Reshaping a minibinder against the AP complex sigma subunit

The target is the AP complex subunit sigma: MAISFILLLSRQGKVRLAKWFATHSDREKAKAVREISTLVLGRKKGACAFVEWKDQTLVYRRYASLYFVFATPSSHYDNPLITLEIMHRYVQTLDAYFGNVCELDIVFGFEKAYLLLDEMFIAGELAEAGRRAAVQAVKDMEREEERDHVRDIERSLRDSGFI

The starting binder is a 69-residue minibinder: SAALEALGGEPTLEEVRAYFAPRFRAAKTEDDIYDIGMDGVDVIKEMSPEDQPYAKEYVKKKYFYYLNQ

Structure prediction before any mutation:
Amino acid sequence: MAISFILLLSRQGKVRLAKWFATHSDREKAKAVREISTLVLGRKKGACAFVEWKDQTLVYRRYASLYFVFATPSSHYDNPLITLEIMHRYVQTLDAYFGNVCELDIVFGFEKAYLLLDEMFIAGELAEAGRRAAVQAVKDMEREEERDHVRDIERSLRDSGFI
Amino acid sequence: SAALEALGGEPTLEEVRAYFAPRFRAAKTEDDIYDIGMDGVDVIKEMSPEDQPYAKEYVKKKYFYYLNQ
Repeated sequence: MAISFILLLSRQGKVRLAKWFATHSDREKAKAVREISTLVLGRKKGACAFVEWKDQTLVYRRYASLYFVFATPSSHYDNPLITLEIMHRYVQTLDAYFGNVCELDIVFGFEKAYLLLDEMFIAGELAEAGRRAAVQAVKDMEREEERDHVRDIERSLRDSGFI
Repeated sequence: SAALEALGGEPTLEEVRAYFAPRFRAAKTEDDIYDIGMDGVDVIKEMSPEDQPYAKEYVKKKYFYYLNQ
């Protein structure tokens, strides 16, 4: 299964996260965001979670205040329930990392949410199936950043003569 | 926003809790809870880095508590 792109949208249609696996111009991306936001946010409660948009099959669901939208090429005839399962795995990964994930977490932790997505997907294919491994990879990056920060603080203190 | 004007620059954790607690209690709809949460995001960005994690946890906990009432 090859995912074309992933969008996380607020209730007002603001993009909280976008990942484009296929090549798109900035104009195409802006058009997609505008049209998909209108399409997804305008649907009635209980409407089918699968919708066609241009050459894409969109699978979307609301988790708390965020709309998750995964797109696959309609020409691939992928089972949209598999796409929904992959979407759920990403939400579970976010939940494992952030704890009871919500829109606030994505706004504050955008870079971590994006890194978790990059650990799970390469070129639109699910590359890391285990959410525990993806979370651990991001936590390992955090430890390396923290070590670098401590070294920088120690250098600054030495340069100022404080230690 | 009205929250930023009321709290000023670099509000303390105590000030944030005192401002948002009654507003969460008075909220009547899911949209009210969402709007209060987003006001919290704006305020938290102006707080000291050491207070931000605690304020975020407070706002998130209240957001979910009242959303599930």

The site of interest on the target includes a loop from Gly99 to Cys102 and the neighboring helical residues Phe98, Glu103, Leu104, Asp105, Val107 and Phe108. Nearby loops contribute Arg11, Gln12, Lys14, Ala64 and Ser65, and strands supply Arg16 and Arg62. All structures and effects on binding described here are computed, and none is a laboratory measurement.

Each design is compared with the current lead, the best sequence up to that point. At first this is the starting binder, which cannot be placed on the target with confidence.

The first design, D31Y in the binder's third helix, scores below the starting sequence. It exchanges a small acidic side chain for a large aromatic one, but neither version has a reliable position on the target, so contacts cannot explain the difference.

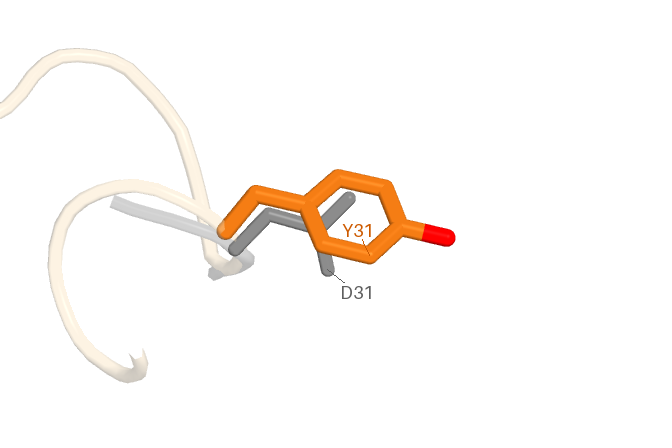
D31Y, with the old binder laid onto the new pose, the old side chain gray and the new one orange; target residues, blue in the close-ups, are too distant to be drawn here. Only one of the repeated predictions is pictured each time, with dashes for its possible hydrogen bonds; the description keeps to bonds found in a majority of the models.

K60Y, in the binder's fourth helix, is predicted to weaken binding. A flexible, positively charged side chain becomes a neutral ring, and the binder's placement stays too uncertain to interpret. The starting sequence remains the current lead.

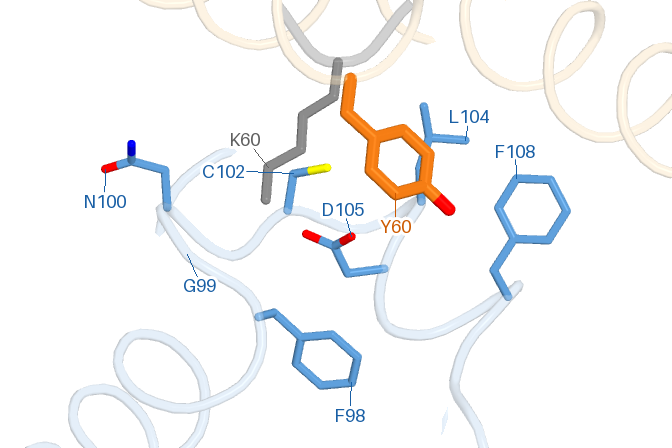
K60Y beside target residues including Phe98, Cys102, Leu104, Asp105 and Phe108.

The next design combines V41I and K45M in the third helix with K56I in the fourth, and its predicted affinity is much higher. The binder now has a well-defined position. Its Ile41 rests against target Leu104, Val107 and Phe108, while its Met45 and Ile56 both meet that same phenylalanine. Enlarging a valine and replacing two lysines with nonpolar residues plausibly builds a surface that can bury this hydrophobic patch, although no single substitution can take the credit. All three are carried forward in the current lead.

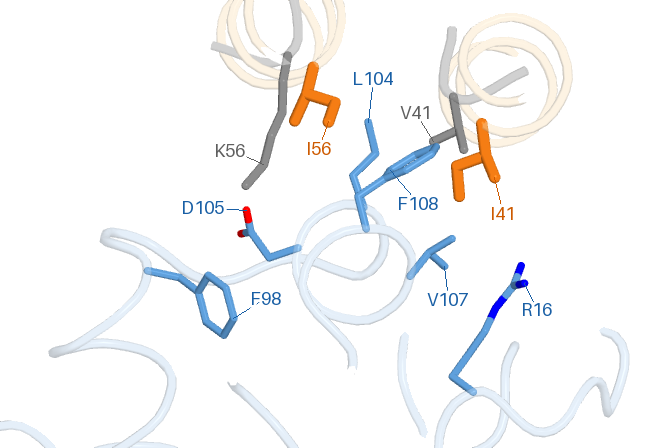
V41I and K56I with target Arg16, Phe98, Leu104, Asp105, Val107 and Phe108.

With I44H in the third helix, the design scores far below the current lead. Binder Ile44 lies against target Phe108, and with histidine there the complex is no longer reliably modelled. A polar ring is probably a poor replacement for a branched hydrocarbon in this nonpolar cluster.

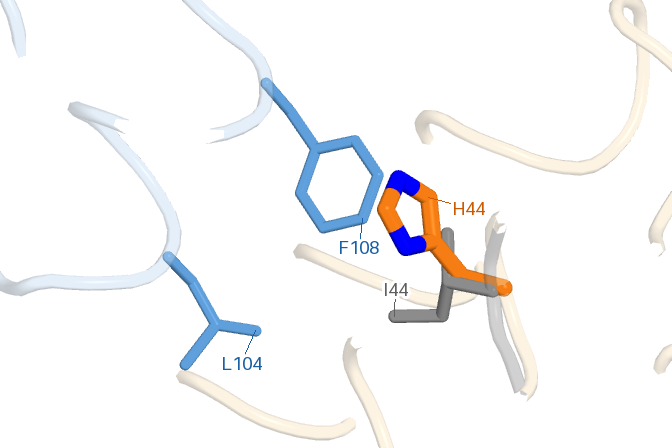
I44H laid onto the earlier design's pose, near target Leu104 and Phe108.

D31E is inferior by the score. Binder Asp31 forms a salt bridge with target Arg11, and glutamate forms one too, so the contacts leave the loss unexplained. The extra methylene may add flexibility or worsen the geometry of the pair.

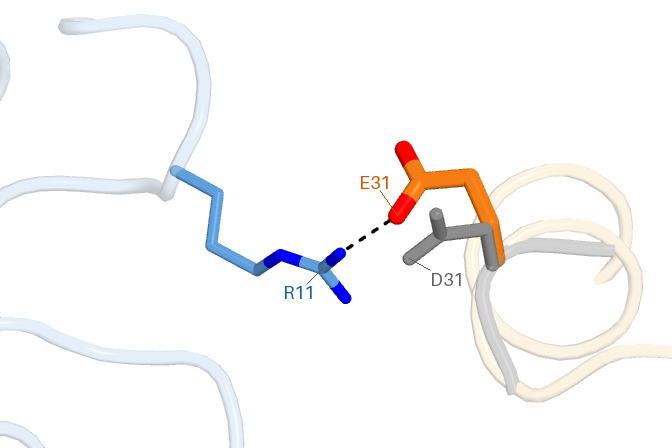
D31E next to target Arg11.

Together, M45N, K60R and Y63H are predicted to weaken binding greatly. In the current lead, binder Met45 touches target Phe108, and binder Tyr63, in the fourth helix, only grazes target Ser65. Binder Lys60 does much more: it hydrogen bonds to the target backbone at Phe98 and Gly99, lies along Cys102 and Asp105, and forms a salt bridge with that aspartate. The variant has no dependable placement. A polar asparagine beside the hydrophobic patch is one possible cause, but this design cannot separate the three effects.

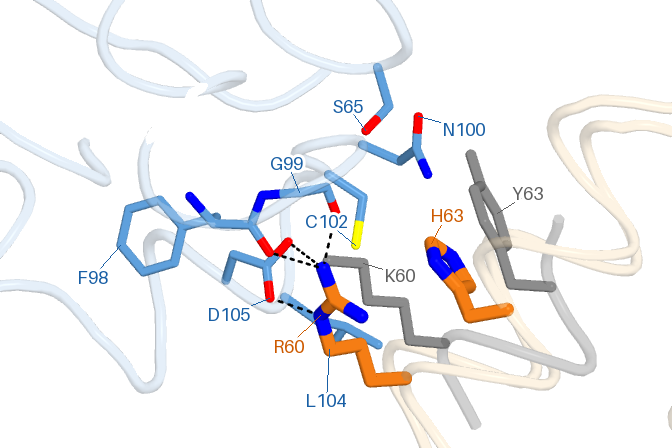
K60R and Y63H among target residues including Ser65, Phe98, Gly99, Cys102 and Asp105.

F64A, in the fourth helix, leaves predicted affinity about the same. Binder Phe64 sits against target Asn100 and Cys102, whereas alanine makes no consistent contact. The ring apparently adds little overall, which illustrates that a residue can touch the target without helping much. The current lead keeps Phe64.

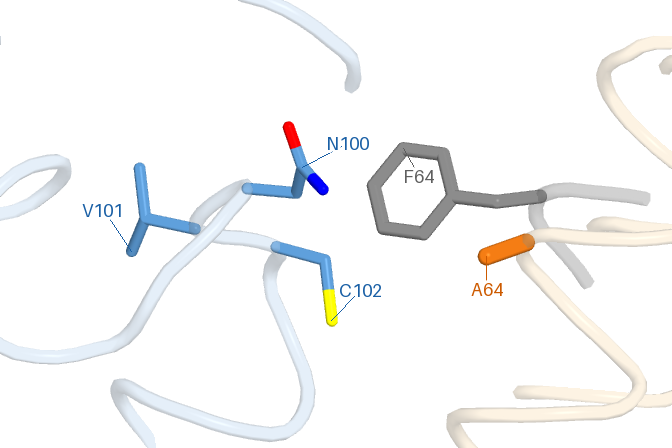
F64A beside target Asn100, Val101 and Cys102.

The K60S design is far inferior by the score. Serine can form hydrogen bonds, but it is uncharged and probably too short to reach the target's Phe98 and Gly99 backbone or Asp105 as lysine does. This one substitution is enough to make the binder's position uncertain.

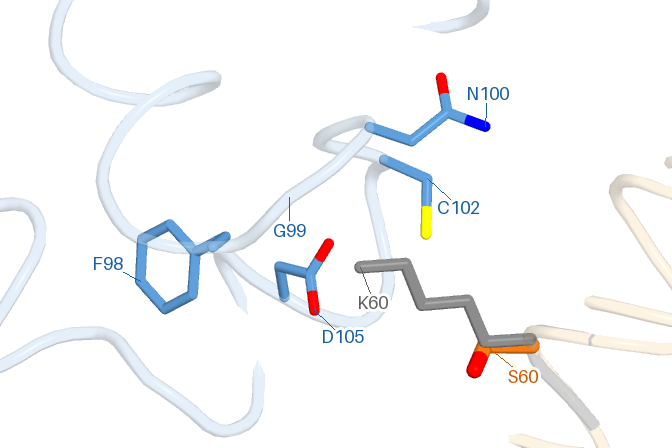
K60S laid onto the earlier design's pose, with target Phe98, Gly99, Asn100, Cys102 and Asp105.

K60Y, now made in the current lead, scores far below it. The defined binding arrangement again disappears. Tyrosine has more reach than serine, but its rigid, neutral ring seems unable to replace a flexible amine that engages both backbone carbonyls and target Asp105.

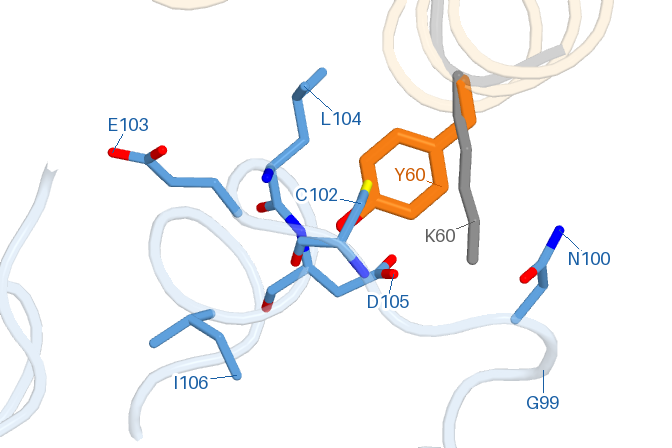
K60Y laid onto the earlier design's pose, near target residues including Gly99, Cys102, Glu103 and Asp105.

Predicted affinity is lower with I56R. Arginine keeps the contact that binder Ile56 makes with target Phe108 and also reaches target Leu104. The cost of holding a charged group against these nonpolar side chains may outweigh the added contact.

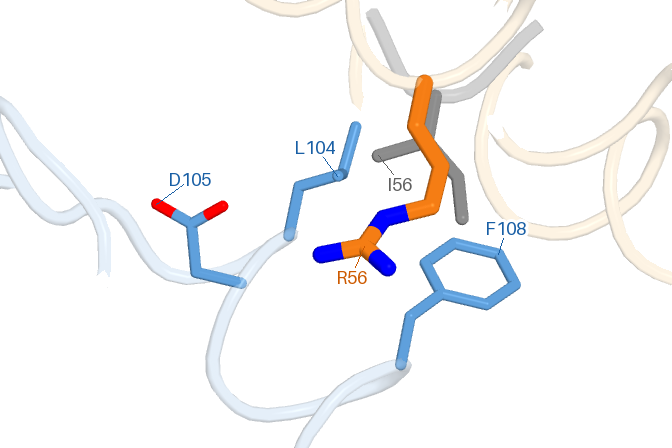
I56R with target Leu104, Asp105 and Phe108.

At the same position, I56L is predicted to weaken binding sharply. Leucine still meets target Phe108, but the binder shifts. Its Met38 and Tyr63 gain contact with target Leu104, its Val59 loses that contact, and its Gln52 reaches target Phe108. Leucine and isoleucine differ only in where they branch, so the result suggests that shape matters here as well as hydrophobicity. Ile56 stays.

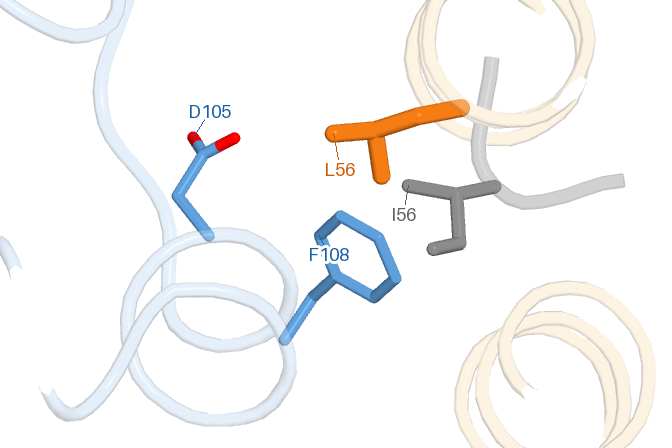
I56L beside target Asp105 and Phe108.

F64H scores far above the current lead. Histidine gives up the phenylalanine's contact with target Cys102, stays against target Asn100 and adds a hydrogen bond to that residue's backbone. A somewhat smaller side chain may fit this loop better, and the hydrogen bond may help, but this comparison cannot tell the two apart. His64 becomes part of the current lead.

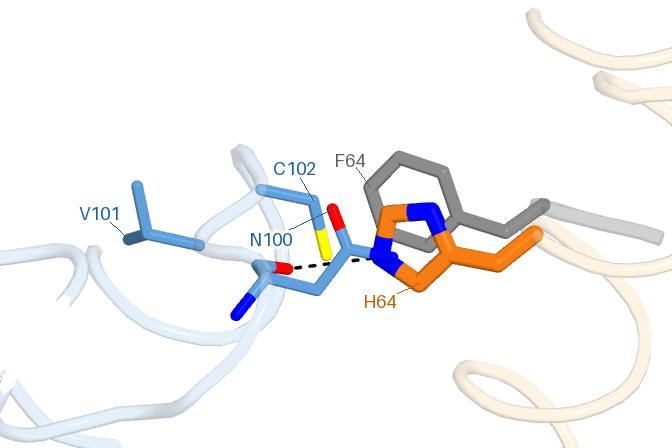
F64H next to target Asn100, Val101 and Cys102.

K60R on its own scores about level with the current lead. Arginine preserves the hydrogen bonds to the target's Phe98 and Gly99 backbone and the salt bridge with Asp105. It loses contact with target Cys102, while binder Tyr63 picks up target Leu104. Either long, positive side chain appears to serve, which suggests that K60R was not the main problem when combined with M45N and Y63H, though position 64 has changed since. Lysine is retained.

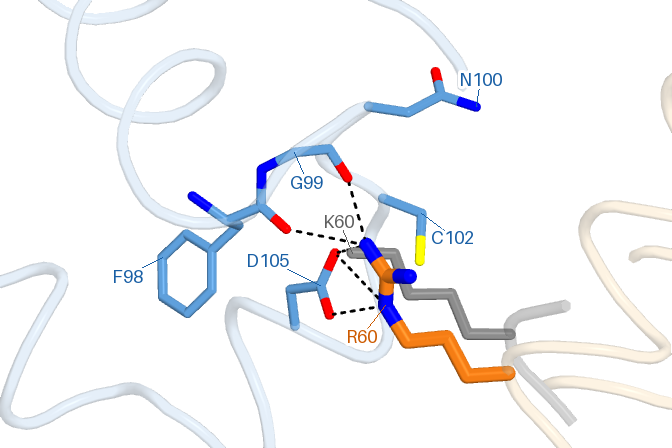
K60R with target Phe98, Gly99, Asn100, Cys102 and Asp105.

For K60A, predicted affinity is much lower. A methyl group can supply neither the hydrogen bonds nor the salt bridge of binder Lys60, and no trustworthy complex emerges. Binder His64, although it engages the same target loop, evidently cannot make up for the loss.

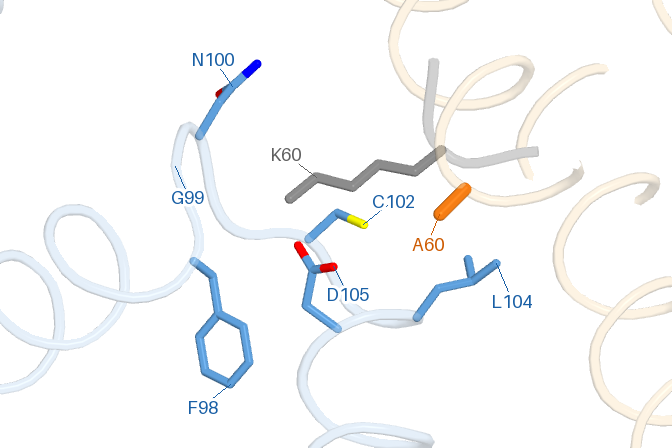
K60A among target Phe98, Gly99, Asn100, Cys102, Leu104 and Asp105.

A design carrying Y34R, I41W and I44Y, all in the third helix, is far inferior by the score. In the current lead, binder Tyr34 lies against target Arg11, Ser65 and Glu103 and hydrogen bonds to Gln12 and Glu103, while the two isoleucines cover the hydrophobic patch. The variant cannot be placed reliably. Its new arginine might repel target Arg11, and the bulky rings might crowd target Phe108, but neither explanation is tested alone.

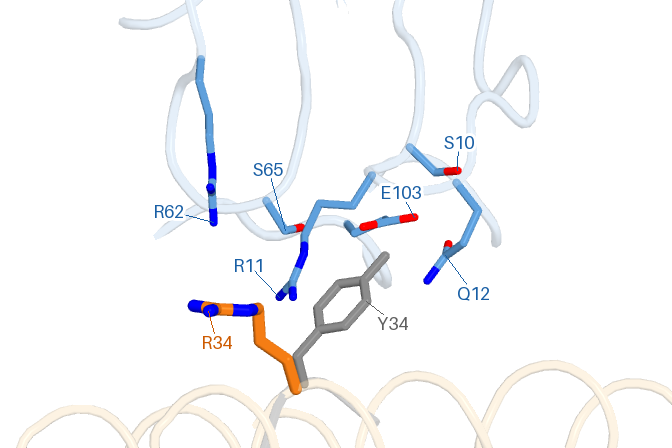
Y34R laid onto the earlier design's pose, with target Ser10, Arg11, Gln12, Arg62, Ser65 and Glu103.

Combining D31E, M45A and K60I is predicted to weaken binding. Binder Glu31 keeps the salt bridge with target Arg11, while binder Ala45 loses the methionine's hold on target Phe108. Binder Ile60 trades the lysine's polar interactions for packing against target Leu104, Asp105 and Phe108, and binder Tyr63 replaces Val59 against that leucine. The new packing may be why the loss is milder than with serine, tyrosine or alanine at position 60, although the accompanying substitutions cloud the comparison. None of the three is kept.

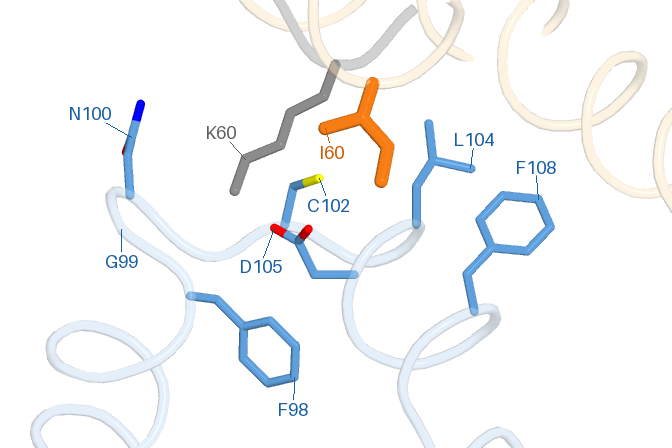
K60I near target residues including Phe98, Gly99, Leu104, Asp105 and Phe108.

M38E, in the third helix, is superior by the score. Binder Met38 only rests against target Glu103. Glutamate keeps that contact and adds a salt bridge with target Arg11 and a hydrogen bond to target Gln12. Its neighbors adjust too: binder Asp31 gains a salt bridge with target Arg62, and binder Asp35 gains one with target Arg11. Binder Tyr34 loses both its packing and its hydrogen bond with target Glu103 and now touches target Ala64. The new carboxylate sits close to the like charge of Glu103, but the wider network of opposite charges appears to outweigh that repulsion. This design becomes the current lead.

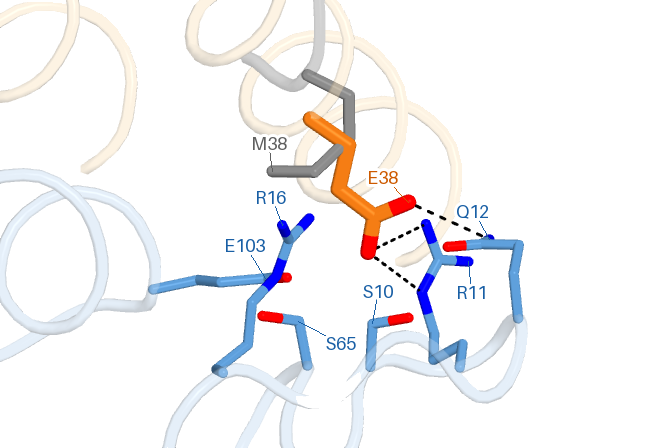
M38E with target Ser10, Arg11, Gln12, Arg16, Ser65 and Glu103.

H64L is predicted to leave binding essentially unchanged. Leucine stays against target Asn100 without the backbone hydrogen bond, and elsewhere binder Asp42 gains a salt bridge with target Lys14. The hydrogen bond therefore seems dispensable, either because a medium-sized side chain is what matters or because the new salt bridge compensates. The current lead keeps histidine.

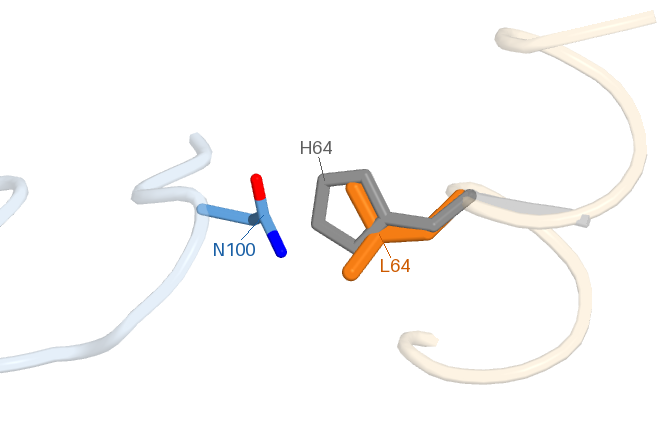
H64L beside target Asn100, with the old binder laid onto the new pose.

The best design overall carries M38E, V41I, K45M, K56I and F64H. It scores far above the starting binder, and its interface is predicted with confidence.

Its sequence is: SAALEALGGEPTLEEVRAYFAPRFRAAKTEDDIYDIGEDGIDVIMEMSPEDQPYAIEYVKKKYHYYLNQ

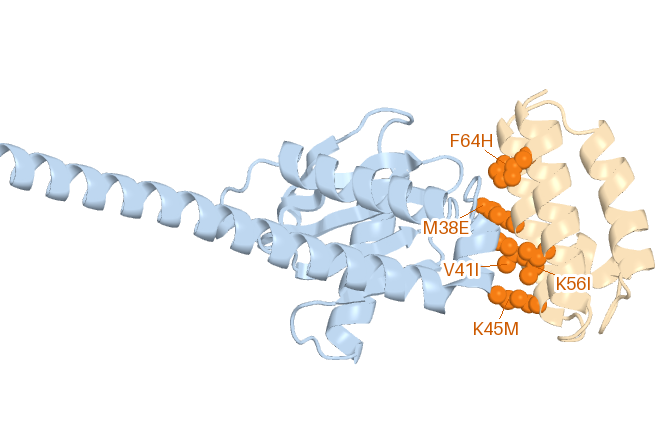
The whole final complex, with the target pale blue, the binder pale orange and the side chains that differ from the start shown as orange spheres.

The predictions favor a binder whose third and fourth helices engage three parts of this target. The first is the hydrophobic patch of target Leu104, Val107 and Phe108, covered by binder Ile41, Ile44, Met45, Ile56 and Val59. Nonpolar side chains of matching shape are preferred here. Avoid histidine at 44 and arginine or even leucine at 56. Large aromatics at 41 and 44 and shorter residues at 45 are also suspect, though they appear only in combinations.

The second is the target's stretch from Phe98 to Asp105. Binder position 60 does best with lysine or arginine, long enough to reach the backbone and positive enough to pair with the aspartate, while alanine, serine and tyrosine are strongly disfavored. At binder position 64, facing target Asn100, the predictions favor a medium-sized histidine or leucine over phenylalanine or alanine.

The third is the basic region around target Arg11 and Arg62. The favored design meets it with acidic residues at binder positions 31, 35 and 38, with Tyr34 packed alongside. Aspartate is preferred to glutamate at 31, and glutamate to methionine at 38, where it reaches both Arg11 and Gln12 of the target.